The target is an SRPBCC family protein from Phenylobacterium sp.

Target sequence: MTLLDKDLGEVTRVGDTVTIVFRRRYAKPVERVWAAITVPERLADWFCEVEIEALRPGAAITLFFREADVRATGRITIYEPMRTMEWTWPQPEGGESVIRFDVEADGAGARLTLTESGLPLKDGAGNAAGWHAHLDGLEGAMDGVRTSWAAILESEGRVNQIYKDRAPASLA

Starting minibinder sequence: MTIEELLDRNPDIFSRMQRVDEIDDDGEPVRVWVRVYLRLDDDGEPVVVAVERYGAEEYELPR

Structure prediction before any mutation:
């Protein structure tokens, strides 16, 4: 695995919460990147099983991490085709984080920005490592290639310390 | 050894939340949240090294 600094997520304290931001670039067109983050069959190849009631604000979106037996339902808050999709994610302690994808053209390719905000302070580094591991599978998913749960966990384990070191000390 | 001590001594440990099925004192199925602590073995396979229960207090998720 080649790890590039530009592919690393940023972990930032915002008040009493954490915001995580990843910026990734792909040689694939916007449409391919967009399908990978909105079409349930593609999402299952890199992220989790997803059920989407409708692609519009207010609609339910249910994430199911089958191997962890974690199922939770949030609400889509923004849906702008080929640009932005944002939804809420309930937290075990109560409250919600917000997950947002922004996609922009980059010549013949695309740029993706993933933002998760509103996370508990103690979960920031670990959640960033998890997102890193999942996102590494995103380009393969654009081609219908699935990343296994074991491979995701292996990748997460390999980058975990990097995110512990990148996270602000104030999160501890 | 406490979880805190384990993590302090083993910086390579990472974790994920998950649910497990249990049977309560009345024999009824119940779902509980746990935090599973993992380490990669020499072959890169994830191995569970500790489990922390989100206690006797059940959480009904998602909201």
């Amino acid at each position: 695995m080649t790890l590039l600094d530009k592919d690393l997520g940023e972990v930032t304290r915002v008040g009493d919460t954490v915001t995580i931001v990843f910026r990734r670039r792909y040689a694939k067109p916007v449409e391919r990147v967009w399908a990978a983050i909105t079409v349930p069959e593609r999402l299952a190849d890199w992220f989790c099983e997803v059920e989407i009631e409708a692609l519009r604000p207010g609609a339910a979106i249910t994430l199911f991490f089958r191997e962890a037996d974690v199922r939770a339902t949030g609400r889509i808050t923004i849906y702008e085709p080929m640009r932005t999709m944002e939804w809420t994610w309930p937290q075990p302690e109560g409250g919600e984080s917000v997950i947002r994808f922004d996609v922009e053209a980059d010549g013949a390719g695309a740029r993706l920005t993933l933002t998760e905000s509103g996370l508990p302070l103690k979960d920031g580094a670990g959640n960033a490592a998890g997102w890193h591991a999942h996102l590494d599978g995103l380009e393969g998913a654009m081609d219908g290639v699935r990343t296994s749960w074991a491979a995701i966990l292996e990748s997460e384990g390999r980058v975990n310390q990097i995110y512990k070191d990148r996270a602000p000390a104030s999160l501890a | 050894m406490t979880i805190e001590e384990l993590l302090d001594r083993n910086p390579d440990i990472f974790s994920r939340m998950q649910r497990v099925d249990e049977i309560d004192d009345d024999g009824e199925p119940v779902r509980v949240w746990v935090r599973v602590y993992l380490r990669l073995d020499d072959d890169g396979e994830p191995v569970v090294v500790a489990v922390e229960r989100y206690g006797a207090e059940e959480y009904e998720l998602p909201r």

All structures and binding outcomes here are computed predictions, not measurements.

How does the R16E+P62D mutant compare with the starting design, the initial reference, in affinity for the target?

It is predicted to fall far short. In the binder's first strand, R16 hydrogen-bonds to target H134, lies against W149 and forms a salt bridge with E156, while binder P62 rests on target A72 and P90. The mutant has no reliable bound structure. A glutamate facing target E156 would plausibly be repelled, though either replacement could contribute.

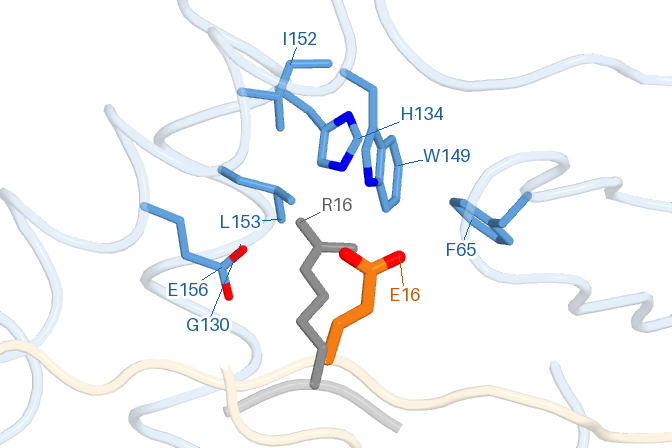
R16E is shown with the old side chain in gray, the new one in orange and target residues, including H134, W149 and E156, in blue. The close-ups each come from a single predicted structure, whose polar contacts are dashed; some don't hold up in repeat predictions, and the text doesn't count them.

Does S15R+R16Y improve binding to the target?

No, the prediction is a large regression. Binder S15 only grazes target E156, but R16 pairs with it, and the mutant cannot be placed with confidence. Tyrosine lacks the positive charge, and an arginine one position earlier apparently cannot stand in, perhaps because neighboring side chains on a strand point opposite ways.

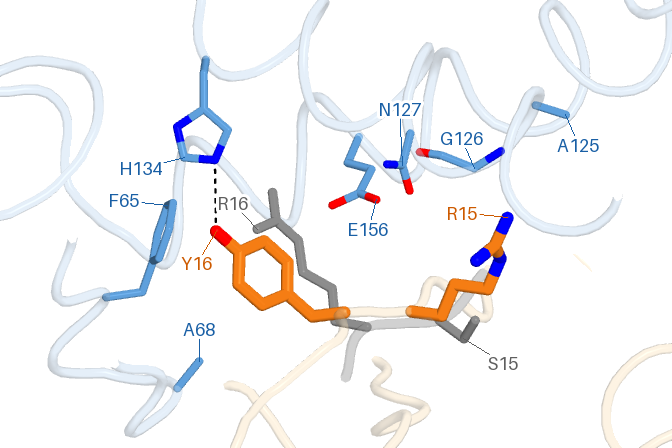
S15R and R16Y are shown with target residues including F65, H134 and E156.

Does M17Y+W33L make this a weaker binder?

No, it is predicted to be a stronger one, and it becomes the reference. Binder M17 only brushes target A68, V70 and P92, whereas Y17 settles against P92. Binder position 33 trades target V70 for P92 too, so both new side chains meet a proline ring, a good partner for aromatic and aliphatic groups. Elsewhere, binder P11 gains contacts with target N160 and Q161, binder Y54 reaches target E93, and binder D21 no longer sits near the like charge of target D69. Neither replacement can be credited alone.

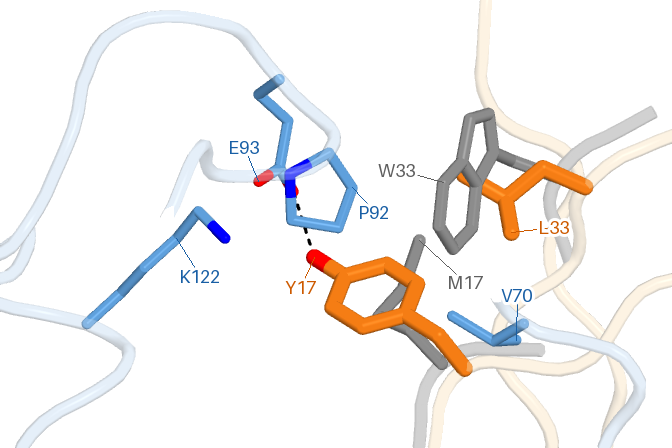
M17Y and W33L are shown with target V70, P92, E93 and K122.

Does binding rise after Q18M+L40K?

No, predicted binding falls steeply. In the reference, binder Q18 touches target A68, and binder L40 lies along a target helix at E154, G157 and R158. No dependable complex emerges for the mutant. Glycine leaves a shallow patch that leucine can cover and a charged lysine may suit poorly, but Q18M could share the blame.

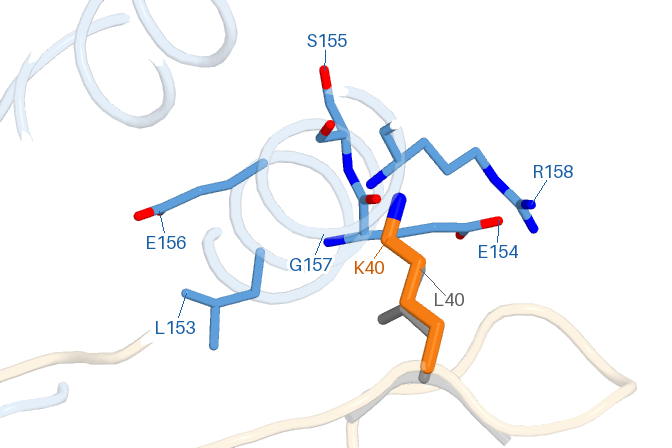
L40K, overlaid on the reference pose, is shown with target L153 through R158.

Would R35Q compromise the binder's hold on the target?

Yes, the hold is expected to loosen. Binder R35 forms a salt bridge with target D123 while sitting near the positive K122, and Q35 keeps no lasting contact. The bridge seems to be worth more than relief from that repulsion, and a new contact between binder Y59 and target P92 does not make up for it.

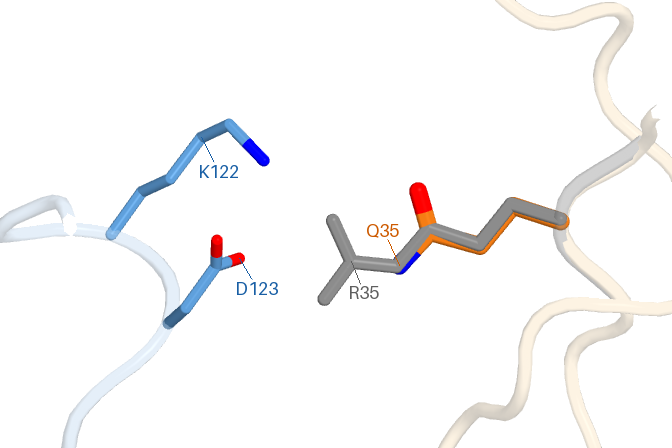
R35Q is shown with target K122 and D123.

How would binding shift if the binder took on Y54L?

It is predicted to strengthen, and this mutant becomes the reference. Leucine in this binder loop leans on target E93 just as tyrosine does. The difference appears nearby, where binder Y17 now also touches that glutamate and binder R35 gains a salt bridge to it. The smaller side chain may leave room for these partners to close in.

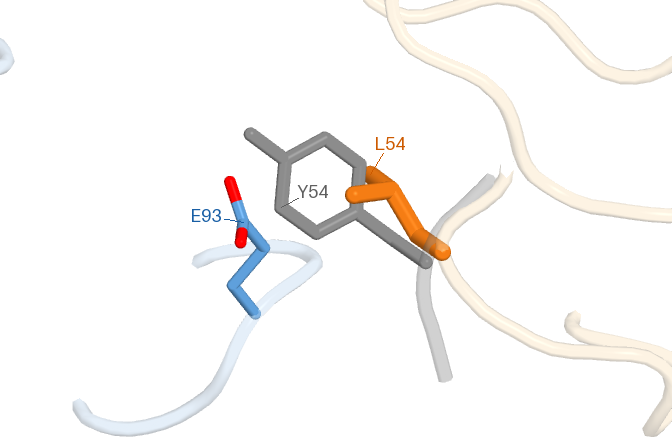
Y54L is shown beside target E93.

How does the R16G mutant compare with the reference in affinity?

Its predicted affinity falls far short. Glycine removes the side chain that engages target H134, W149 and E156, and no trustworthy binding mode remains. This replacement comes alone, so it singles out binder R16 as important, probably for those contacts and perhaps also because glycine supports a strand poorly.

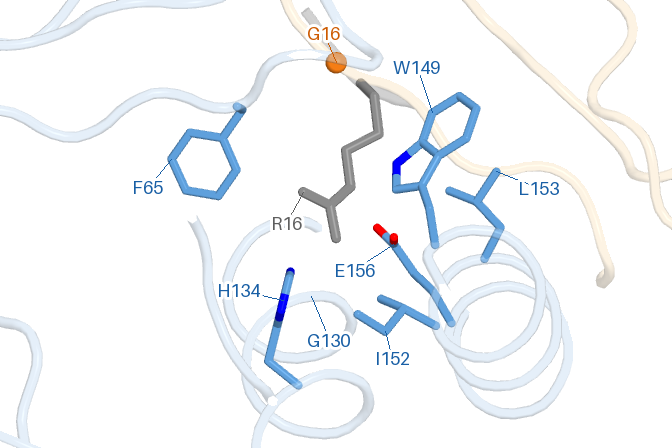
R16G is shown with target residues including H134, W149 and E156.

Does Q18A represent an improvement in binding?

No, computed binding is about the same, and the reference stays. Alanine touches target A68 as glutamine does, which suggests that the glutamine's amide adds little. Binder P11 loses its contact with target Q161 at no evident cost.

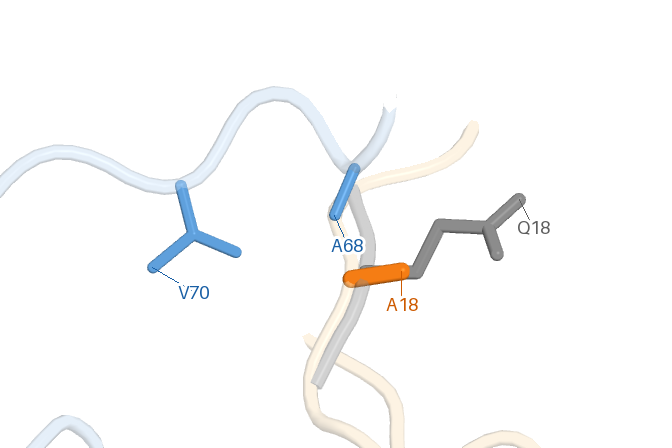
Q18A is shown with target A68 and V70.

Does E28N weaken binding to the target?

No, predicted binding is essentially unchanged, and the replacement is not kept. Binder position 28, in the second strand, makes no consistent contact with either side chain, so the target probably feels little of the lost charge.

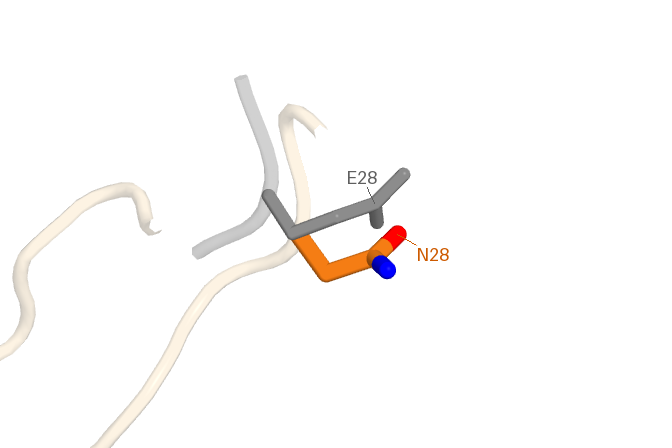
E28N is shown with no target residue close enough to draw.

Does binding rise after Q18A+R31K+E45K?

Yes, it rises in the prediction, and all three replacements enter the reference. Binder A18 still touches target A68, and binder K31 preserves the salt bridge to target D69. In the third strand, binder E45 has no stable partner, whereas K45 pairs with target E154. That glutamate also exchanges its contact with binder L40 for one with P46, and binder P11 lets go of target Q161. Since Q18A alone is neutral, the new salt bridge is a plausible source of the gain, but E45K is not separated from the other replacements.

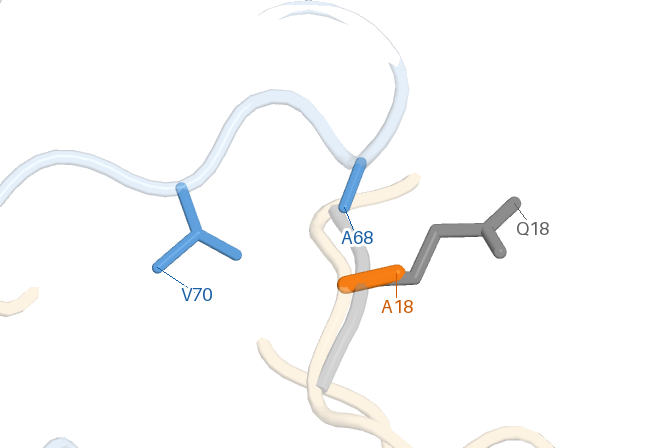
The Q18A replacement in this mutant is shown with target A68 and V70.

Would I13T+D25A loosen the binder's hold?

That is unlikely: the modelled hold stays about the same, and the reference is retained. Binder position 13 hydrogen-bonds to target N160 and K164 through its backbone, which threonine offers just as isoleucine does. Binder position 25 lies in a loop and has no persistent contact before or after.

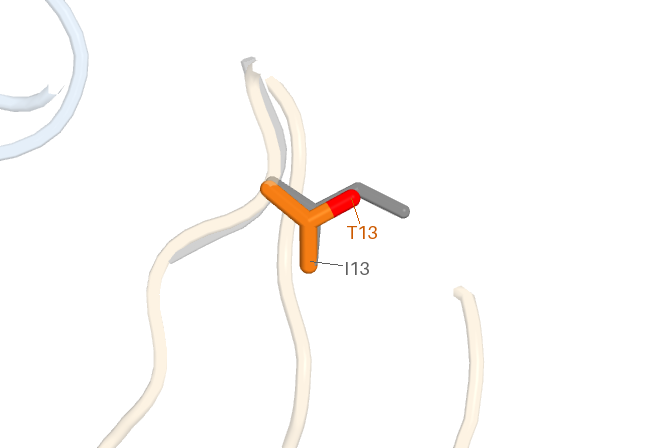
I13T is shown with no target residue near enough to appear.

How would binding shift with L33Y+L40K?

It is predicted to weaken greatly. In the reference, binder L33 rests on target P92 and binder L40 on target G157 and R158, and the mutant finds no convincing placement. Both mutants carrying L40K fare badly, which casts suspicion on a charge at that helix face. Still, L40K is not tested alone, and tyrosine may also fit poorly at position 33.

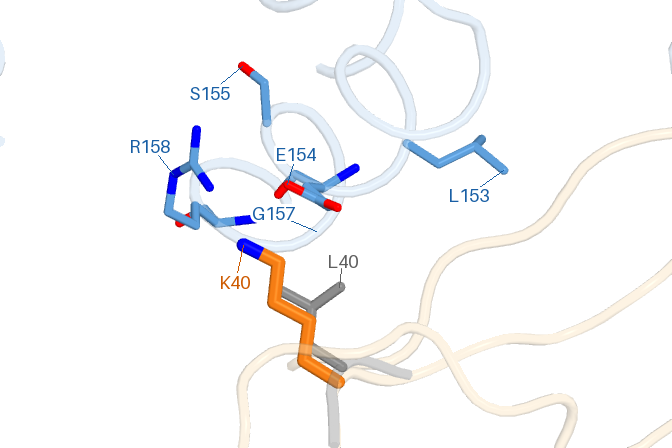
L40K, laid onto the reference pose, is shown with target residues including E154, G157 and R158.

How does the D8R mutant measure up to the reference in affinity?

It matches it closely in the prediction and is not carried forward. Neither aspartate nor arginine at this spot in the binder's first helix steadily engages the target, which probably explains why even a charge reversal matters so little.

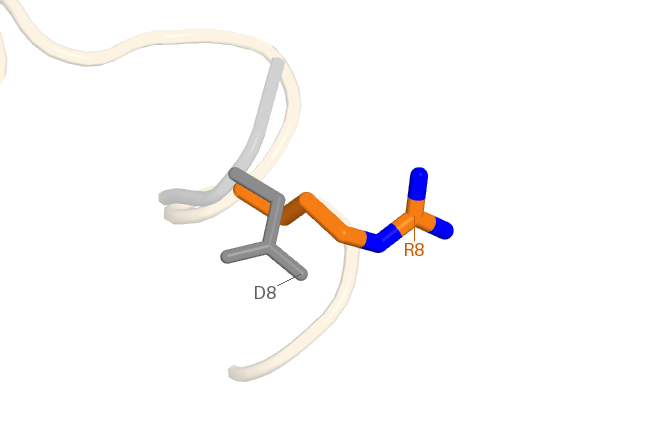
D8R is shown with no target residue within drawing range.

Is I13T+Y59E an improvement in binding?

No, predicted binding is neither better nor worse, so the reference stands. Binder T13 again keeps the backbone hydrogen bonds to target N160 and K164. Loop residue Y59 has no regular target contact in this reference, and glutamate creates none.

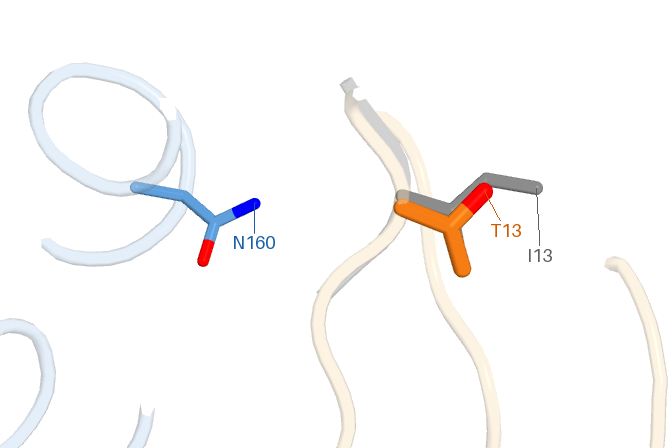
I13T is shown beside target N160.

Does I13T+V36A+P62L make this a weaker binder?

Yes, it is predicted to be far weaker. Binder P62 has no lasting contact in this reference, whereas L62 nestles among target F64, R66, D69, V70 and R71 and forms a backbone hydrogen bond with D69. Binder R16, L40 and A56 also gain contacts. However, binder Y17 loses its hydrogen bond and packing with target E93, and binder A18 leaves target A68, so the added contacts may come at the first strand's expense. V36A, which does not engage the target, might instead loosen the binder's fold. I13T keeps its bonds and is tolerated in other mutants, but the contacts do not settle the cause.

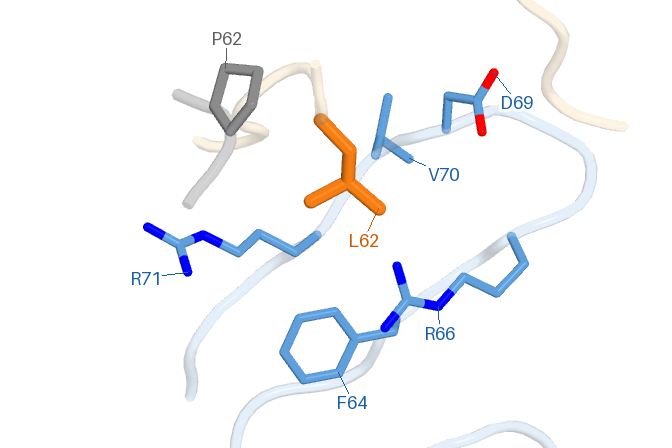
P62L is shown with target F64, R66, D69, V70 and R71, with the reference binder laid onto the mutant's pose.

Does binding rise after R19E+L33K+P46E?

No, computed binding drops sharply, and no credible bound arrangement remains. In the reference, binder R19 pairs backbones with target A68 and holds target D69 through packing, a hydrogen bond and a salt bridge. Binder L33 covers target P92, and binder P46 meets target L153 and E154. The replacements would put acids beside D69 and E154 and a charge against the proline, so any of them could be harmful.

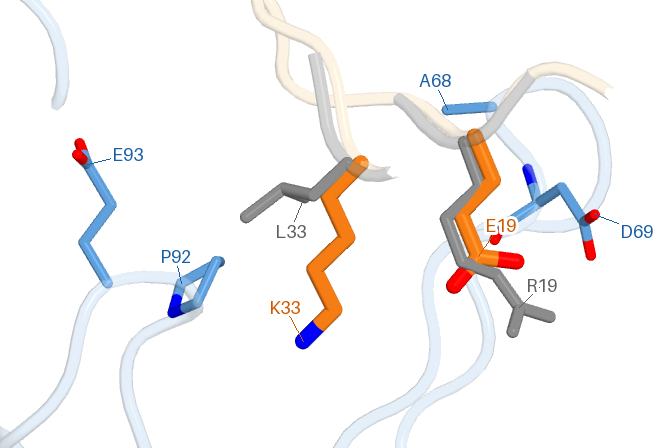
R19E and L33K, overlaid on the reference pose, are shown with target A68, D69, P92 and E93.

Which design comes out best overall?

It is the one carrying M17Y+Q18A+R31K+W33L+E45K+Y54L. It is predicted to bind far better than the starting design, and its interface is modelled with confidence.

Final sequence: MTIEELLDRNPDIFSRYARVDEIDDDGEPVKVLVRVYLRLDDDGKPVVVAVERLGAEEYELPR

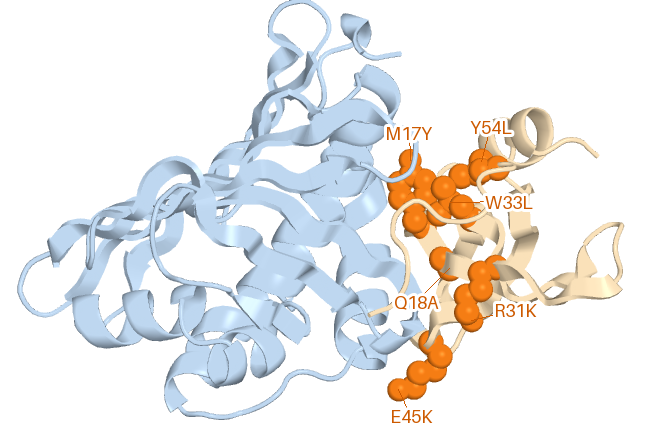
The whole final complex is shown with the target in pale blue, the binder in pale orange and the side chains that differ from the start as orange spheres.

What does this target want from a binder?

The predictions favor positive side chains facing the target's acids. The clearest cases are binder R16, set among target H134, W149 and E156, and binder R35, which bridges to target E93 and D123. Binder R19 and K31 pair with target D69, and binder K45 with target E154, though these positions are tested only in combinations.

They also favor uncharged, largely nonpolar side chains at the packing sites: binder Y17 and L33 on target P92, leucine over tyrosine at binder position 54 beside target E93, and binder F14, L40 and P46 along the target helix from L153 to N160. F14 is never varied, so its role rests on contacts alone. Binder P11 and I13 bond through the backbone, position 13 accepts threonine, and alanine suffices at position 18.

The predictions argue against removing R16 or R35 and, less certainly, against placing acids opposite the target's acids or charges at binder positions 33, 40 and 46. Replacements at binder positions 8, 25, 28 and 59 bring little, and extra contacts at the binder's tail are no assurance of better predicted binding when first-strand contacts are lost.